# Editing a minibinder against CzcR

The target is the bacterial transcriptional activator protein CzcR.

Target sequence: MRILVAEDNPVTATYLRTVLERKGWSVEIALDGARALELIERERFDAVLVDWILPRYDGIDVLRAVRQRHGEPPPYVAIVTVVDSIAAQQYCIACGANAFFVKPIQPDAVIASIEEYYRQFQQ

Starting binder sequence: DLAAFRREFQPFLDFLDALEGEILRERDPRRRARLRAFFEAAMRVFIRSVRRFFRRQRRLRRRRRRQ

A model of the two together, with the target as the first chain:
Amino acid sequence: MRILVAEDNPVTATYLRTVLERKGWSVEIALDGARALELIERERFDAVLVDWILPRYDGIDVLRAVRQRHGEPPPYVAIVTVVDSIAAQQYCIACGANAFFVKPIQPDAVIASIEEYYRQFQQ
Amino acid sequence: DLAAFRREFQPFLDFLDALEGEILRERDPRRRARLRAFFEAAMRVFIRSVRRFFRRQRRLRRRRRRQ
């Protein structure tokens, strides 16, 4: 799997990359929304983990960019935030997110969510 | 264009209204403060997005006048 982590805290981003790479997945890090958008333009990611609040462009901007590019199966996108808000969850899902996580992120929960998503296409 | 603005931003404005309601109903002062901080961050994101929208509209008008 090819994973994009869009997270402006480099310690958090490195921690996530370490756990995901141990799983055997390839990880790219973007420290702001503009870099995330550049990477999405250059290549297809199987999963995108993106903070809602990012410098330059936000996580919803990134989600929309992923959804404007077609792929089969559609890429997994999770929005990450600091607060568990029902309104925020509903909005993210309406925008096309597959999941919503509240910080601090549990990497094992992220792995399980991505694997569950892609399991539906293996039939 | 007001119609284009509403199409792009009305869902986000509806989300902000829902978040404000969530804040007003929250009884825990610490969680309410976190929700308010998030609302303020979402407002900054909204303003940034609106600025980009108007810059895009200006560019589109210039391309059309070329014809």

All structures and outcomes here are computed predictions, with no experimental confirmation.

## Trial 1: F9E

Is F9E predicted to weaken or strengthen the binder's association with the target, relative to the template (the best design so far, initially the starting sequence)?

Result: It is predicted to weaken it. F9, in the binder's first helix, has no steady target contact, and E9 only grazes target R64. Elsewhere, binder R48 loses its contacts with target R56 and Y57. The effect may be indirect, perhaps because the phenylalanine supports the binder's own fold. F9 stays.

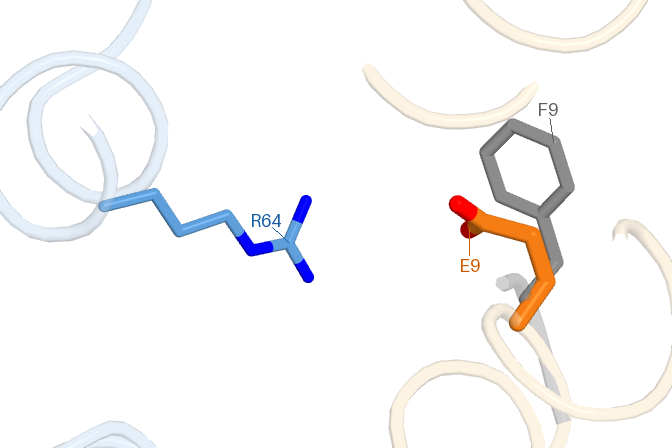
F9E beside target R64, with the old side chain gray, the new one orange and the target in blue. Here and below, any dashes link polar atoms that lie close in one sampled model; only those that persist from model to model count as bonds in the text.

## Trial 2: F12L

Which bin does the prediction put F12L in: stronger binder, weaker binder, or no change?

Result: Weaker binder, as modelled. F12, in the first helix, rests against target Y91, and so does L12. Since the partner is unchanged, the difference may lie in fit: an aromatic ring offers tyrosine a broader, flatter surface than leucine does. The template keeps F12.

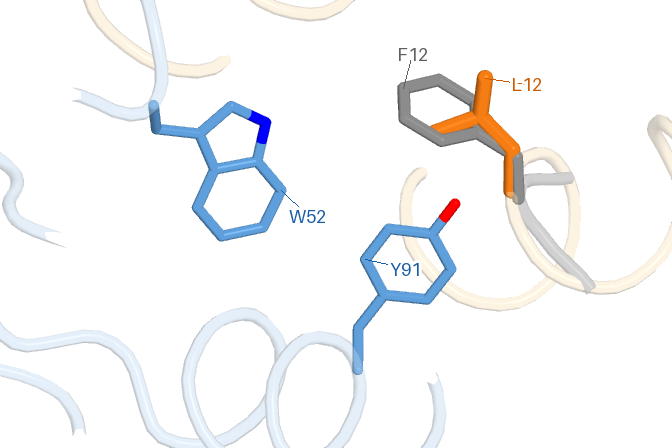
F12L with target W52 and Y91.

## Trial 3: A18K

What is the expected affinity change for the A18K variant?

Result: None to speak of is expected. Alanine at this first-helix position only brushes target A87, and lysine does the same. The added length and charge apparently find no partner, and the edit is not kept.

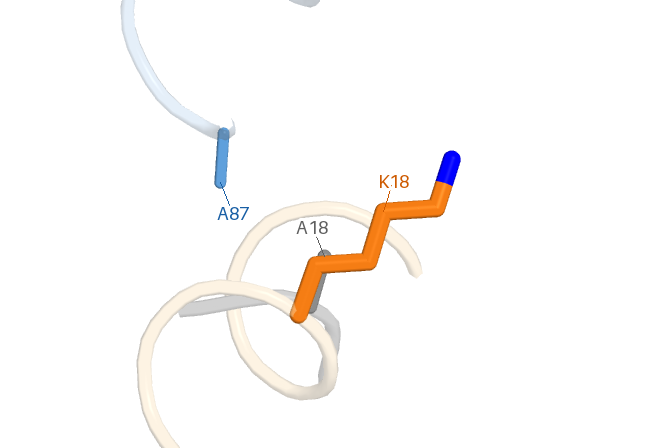
A18K next to target A87.

## Trial 4: E20R

Does the prediction class E20R as affinity-enhancing, affinity-reducing, or neutral?

Result: Predicted neutral. Neither glutamate nor arginine at this first-helix site makes a lasting contact with the target, which probably explains why a full charge reversal is tolerated. The template is unchanged.

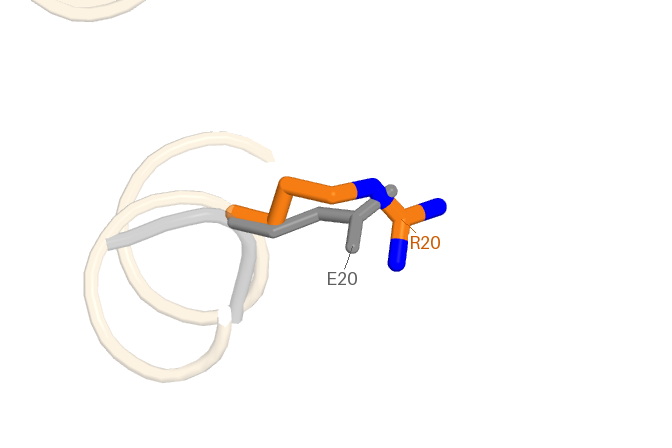
E20R, with no target residue near enough to draw.

## Trial 5: E22K

If the template acquires E22K, which way does predicted binding move?

Result: Sharply downward, in the prediction. E22, in the first helix, hydrogen-bonds to target S85 and to the backbone of I86 and A87, while lying against S85 and I86. With lysine, the binder cannot be placed on the target with confidence. These target residues lie at the start of a helix, where exposed backbone NH groups typically welcome a negatively charged acceptor. Lysine is a positively charged donor, a likely mismatch. E22 stays.

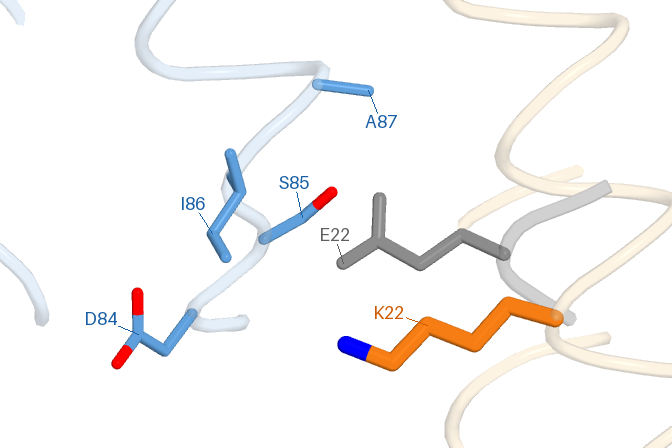
E22K with target D84, S85, I86 and A87.

## Trial 6: A41G

Claim: the A41G variant is predicted to bind better than the template. Agree or disagree?

Result: Disagree; it is predicted to bind worse. A41, in the second helix, sets its methyl group against target I53. Glycine hardly reaches I53, and binder F38 loses its contact with that residue too. Thinner hydrophobic packing is a plausible cause, and glycine may also loosen the helix. A41 is retained.

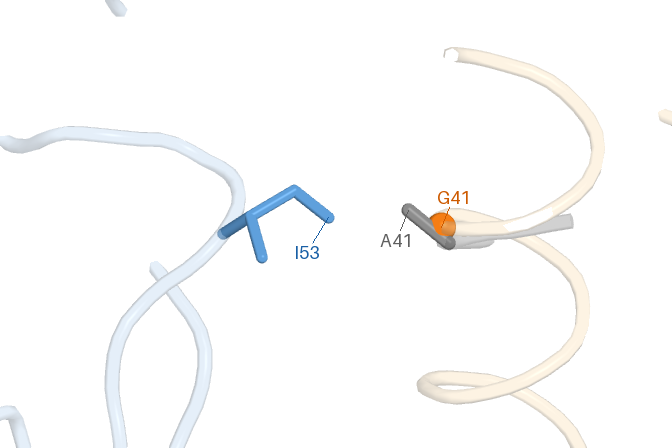
A41G beside target I53.

## Trial 7: L19I

Does L19I weaken or strengthen the modelled association with the target?

Result: It greatly weakens the modelled association. L19, in the first helix, makes only glancing contact with target S85 and A87, yet the isoleucine variant has no reliable placement. Such light contacts do not explain so large a loss. One possibility is that isoleucine, which branches closer to the backbone, upsets the packing of the binder's helices. L19 stays.

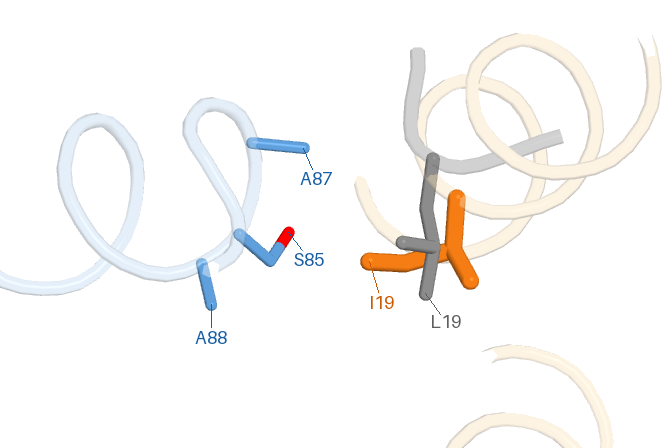
L19I with target S85, A87 and A88.

## Trial 8: F38Y

Where does F38Y sort in the prediction: stronger binder, weaker binder, or no change?

Result: A far weaker predicted binder. F38, in the second helix, nestles among target W52, I53, V83 and A88. With tyrosine, no trustworthy arrangement of the complex emerges. The edit adds only a hydroxyl, so this largely nonpolar pocket seems to lack either the room or a hydrogen-bond partner for it. The template keeps F38.

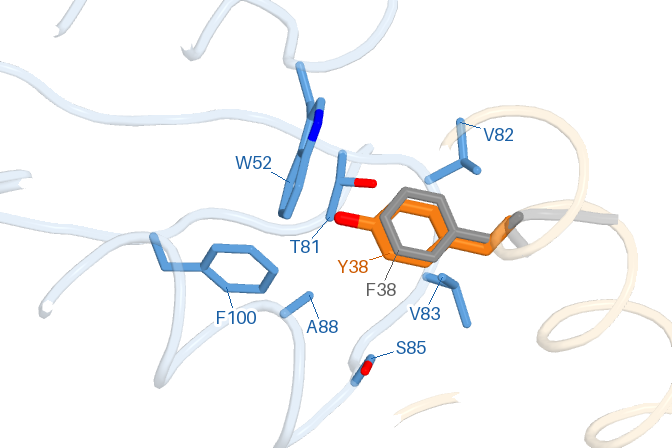
F38Y laid onto the earlier design's pose, with target W52, T81, V82, V83, S85, A88 and F100.

## Trial 9: E22Q

What change in affinity is expected from E22Q?

Result: A large expected decrease. In the template, E22 hydrogen-bonds to target S85 and the I86 and A87 backbone; with glutamine, the binder's position becomes uncertain. Glutamine is nearly the same size but uncharged, with an NH2 in place of an oxygen. This suggests that the site needs the carboxylate itself, and E22 stays.

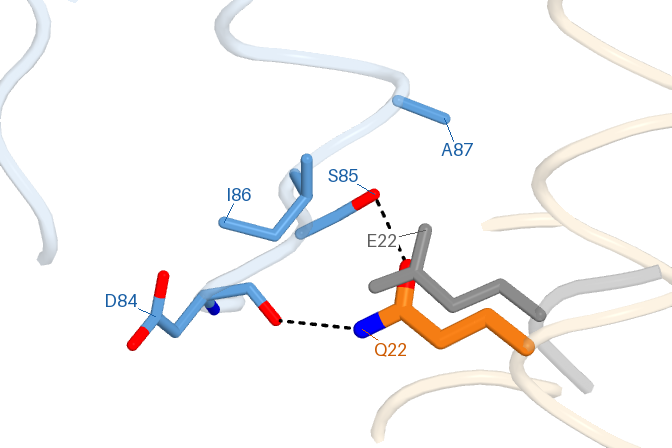
E22Q with target D84, S85, I86 and A87.

## Trial 10: S49R

Is S49R computed to be affinity-enhancing, affinity-reducing, or neutral?

Result: Affinity-enhancing, as computed. S49, in the second helix, scarcely reaches target D58. The longer arginine forms salt bridges with target D58 and D61, although it also approaches the positive target R64. Binder E8 meanwhile gains a salt bridge with R64. Reaching the acidic patch plausibly outweighs the nearby like charge. S49R is carried into the template.

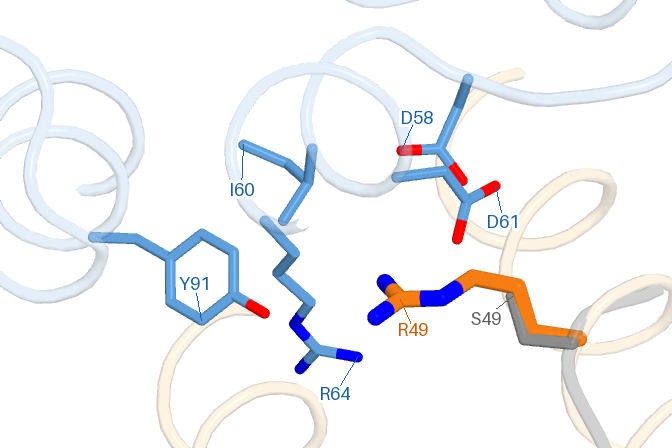
S49R with target D58, I60, D61, R64 and Y91.

## Trial 11: A42M

Suppose the template acquires A42M. In which direction is binding expected to move?

Result: It is expected to move upward. A42, in the second helix, only skims target I53, whereas methionine packs against both W52 and I53. Its long, flexible, nonpolar side chain probably fills space that alanine leaves empty on this hydrophobic patch. The template now carries A42M and S49R.

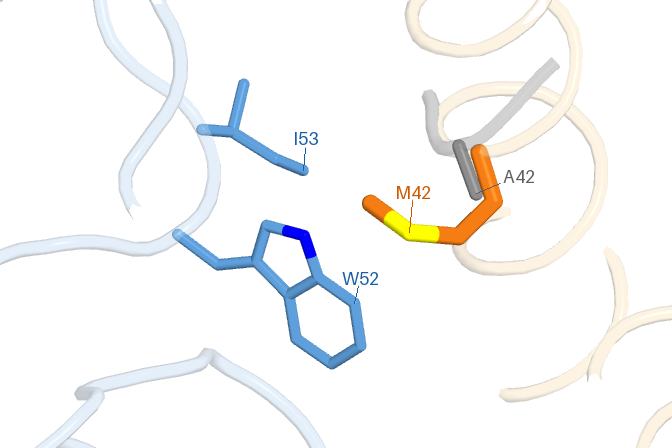
A42M with target W52 and I53.

## Trial 12: R34A

Claim: R34A improves on the template's predicted binding. Agree or disagree?

Result: Disagree; predicted binding is about equal. R34, in the second helix, has only marginal contact with target V83, as does alanine. The arginine's reach and charge appear to add little to the interface. The edit is not adopted.

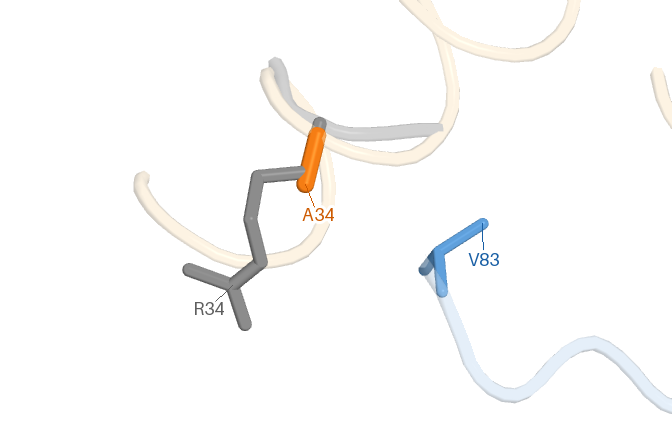
R34A near target V83.

## Trial 13: F15W

Is F15W expected to weaken or strengthen the association?

Result: It is expected to weaken it. F15, in the first helix, sits against target W52, A87, A88 and Y91. Tryptophan keeps the same neighbours, so the contacts alone do not account for the loss. The larger ring may fit less comfortably in a space that phenylalanine already fills. F15 stays.

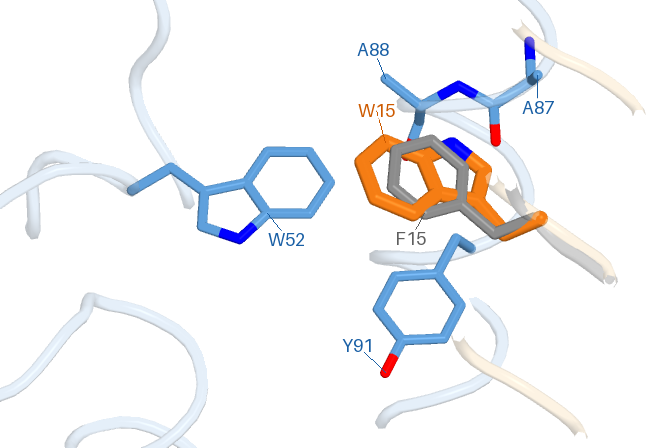
F15W among target W52, A87, A88 and Y91.

## Trial 14: R49P

Which predicted bin suits R49P: stronger binder, weaker binder, or no change?

Result: A much weaker binder, by prediction. In the current template, R49 lies near the like charge of target R64 and no longer shows the salt bridges seen in trial 10. Proline makes no consistent target contact, and the bridge from binder E8 to R64 disappears. Proline lacks a backbone NH and tends to kink helices, so distortion of the second helix is the likelier cause of so large a drop. R49 is retained.

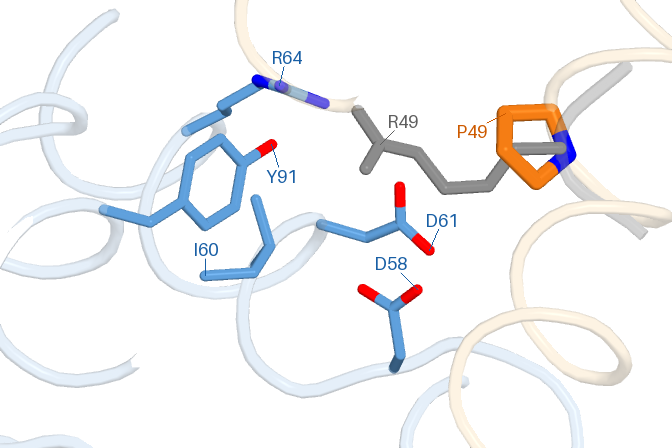
R49P with target D58, I60, D61, R64 and Y91.

## Trial 15: E8R

What is the expected affinity change for E8R?

Result: Essentially none is expected. E8, in the first helix, forms a salt bridge with target R64, and arginine puts a like charge there instead. Binder R49 also gains contact with target I60. That gain might compensate, or the bridge may simply be worth little, as is common for salt bridges exposed to water. The template keeps E8.

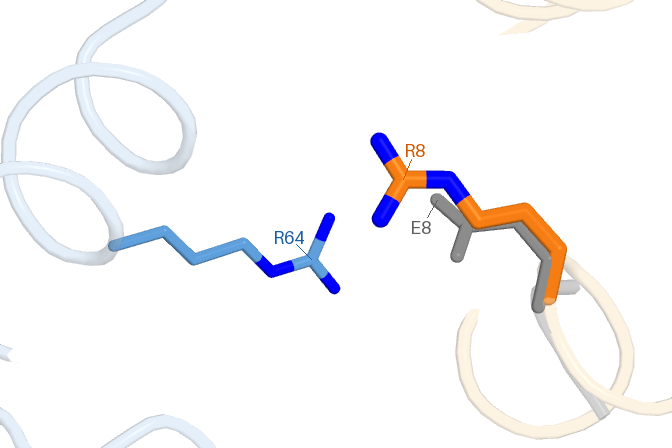
E8R beside target R64.

## Trial 16: E22Q

On the template carrying A42M and S49R, is E22Q predicted to be affinity-enhancing, affinity-reducing, or neutral?

Result: Predicted affinity-reducing. Glutamine keeps a hydrogen bond to target S85 but loses glutamate's packing against S85 and I86 and its bonds to the I86 and A87 backbone. The loss is milder than in trial 9, perhaps because the edited second helix helps hold the binder in place. E22 stays.

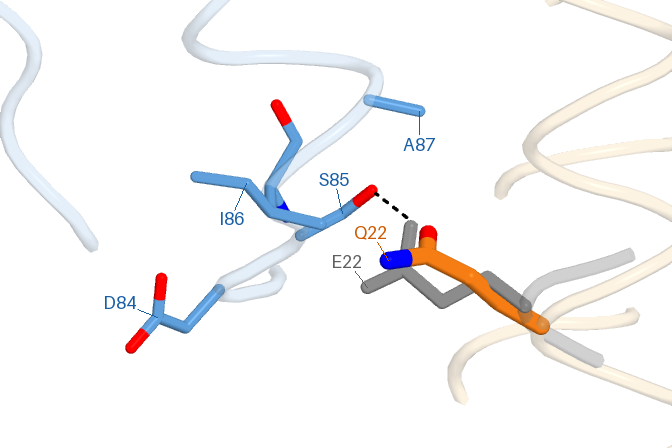
E22Q beside target D84, S85, I86 and A87.

## Trial 17: E8K

If the template takes on E8K, where does modelled binding go?

Result: Probably nowhere; modelled binding stays flat. Lysine replaces the salt bridge to target R64 with a pairing of positive charges, this time with no contact gained elsewhere. Together with E8R, this suggests that the bridge contributes little. The template is unchanged.

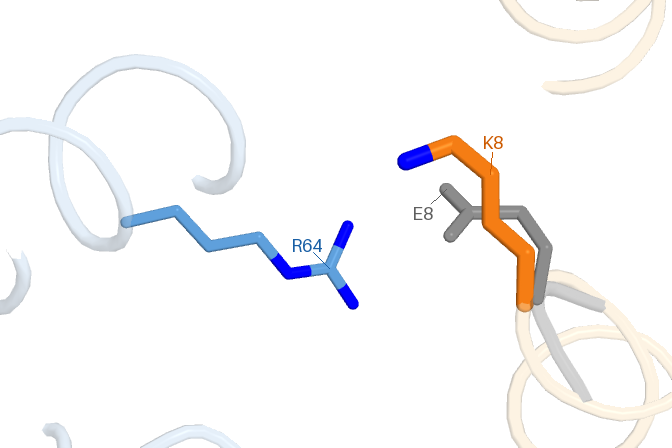
E8K next to target R64.

## Trial 18: R48K

Claim: the R48K variant is a better predicted binder than the template. Agree or disagree?

Result: Disagree; the prediction is about equal. R48, in the second helix, hydrogen-bonds to the backbone of target L54 and R56 and lies along R56 and Y57. Lysine only grazes L54 and R56. The contacts do not explain why this costs so little, though the retained positive charge may be enough. R48 stays.

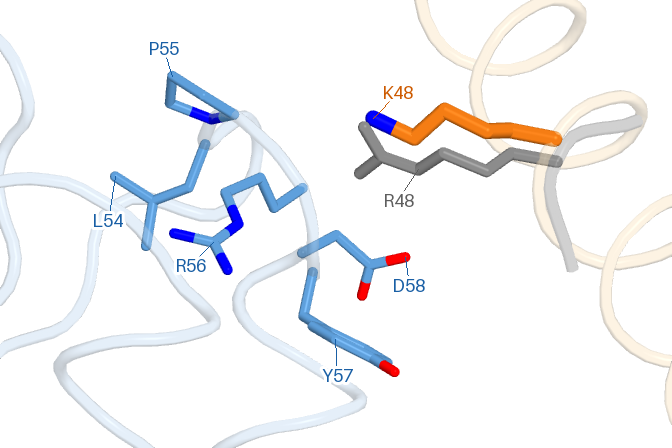
R48K with target L54, P55, R56, Y57 and D58.

## Trial 19: E22K

With A42M and S49R in place, does E22K weaken or strengthen the predicted association?

Result: It greatly weakens the predicted association. Lysine still leans on target S85 but makes none of glutamate's hydrogen bonds. Binder R31 loses its bond to the target D84 backbone and binder F38 its contact with target A88, while binder R49 gains a hydrogen bond to target Y91. The mismatch seems to unsettle the surrounding interface. The edit is dropped.

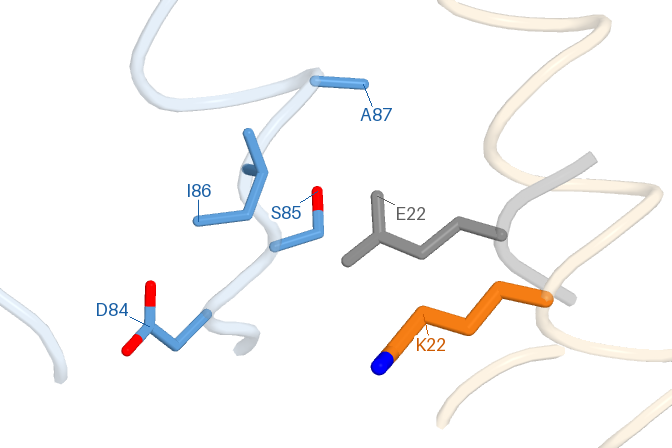
E22K beside target D84, S85, I86 and A87.

## The final design

The best design overall carries A42M and S49R. It is predicted to bind far better than the starting sequence, and its interface is modelled with confidence.

Final binder sequence: DLAAFRREFQPFLDFLDALEGEILRERDPRRRARLRAFFEAMMRVFIRRVRRFFRRQRRLRRRRRRQ

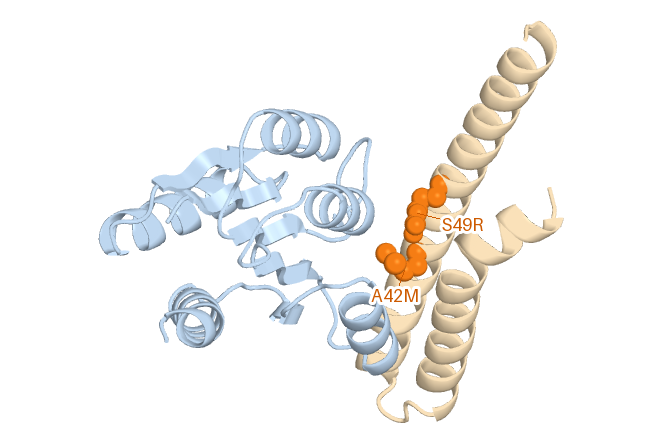
The whole final complex, with the target pale blue, the binder pale orange and the side chains from A42M and S49R as orange spheres.

## What CzcR wants from a binder

The predictions favor glutamate at binder position 22, where it bonds to target S85 and the backbone of I86 and A87. Glutamine and lysine fall short on both templates tested.

They also favor a closely fitted hydrophobic centre: binder F12 against target Y91, binder F15 and F38 around target W52 and A88, and binder A41 and M42 on target I53. Added bulk helps at position 42, where alanine hardly reaches the target, but hurts at the already packed positions 15 and 38.

At binder position 49, arginine is favored over serine, although its salt bridges to target D58 and D61 do not persist in the final model. Binder positions 8, 18, 20, 34 and 48 tolerate the edits tried, even where modelled bonds are lost. Binder R31, L35, V45 and R52 also contact the target, but their preferences are untested.

Finally, the predictions argue against shrinking binder F12 or A41, placing proline at position 49, and assuming that a residue with little target contact is free to change: F9E and L19I both lower predicted binding.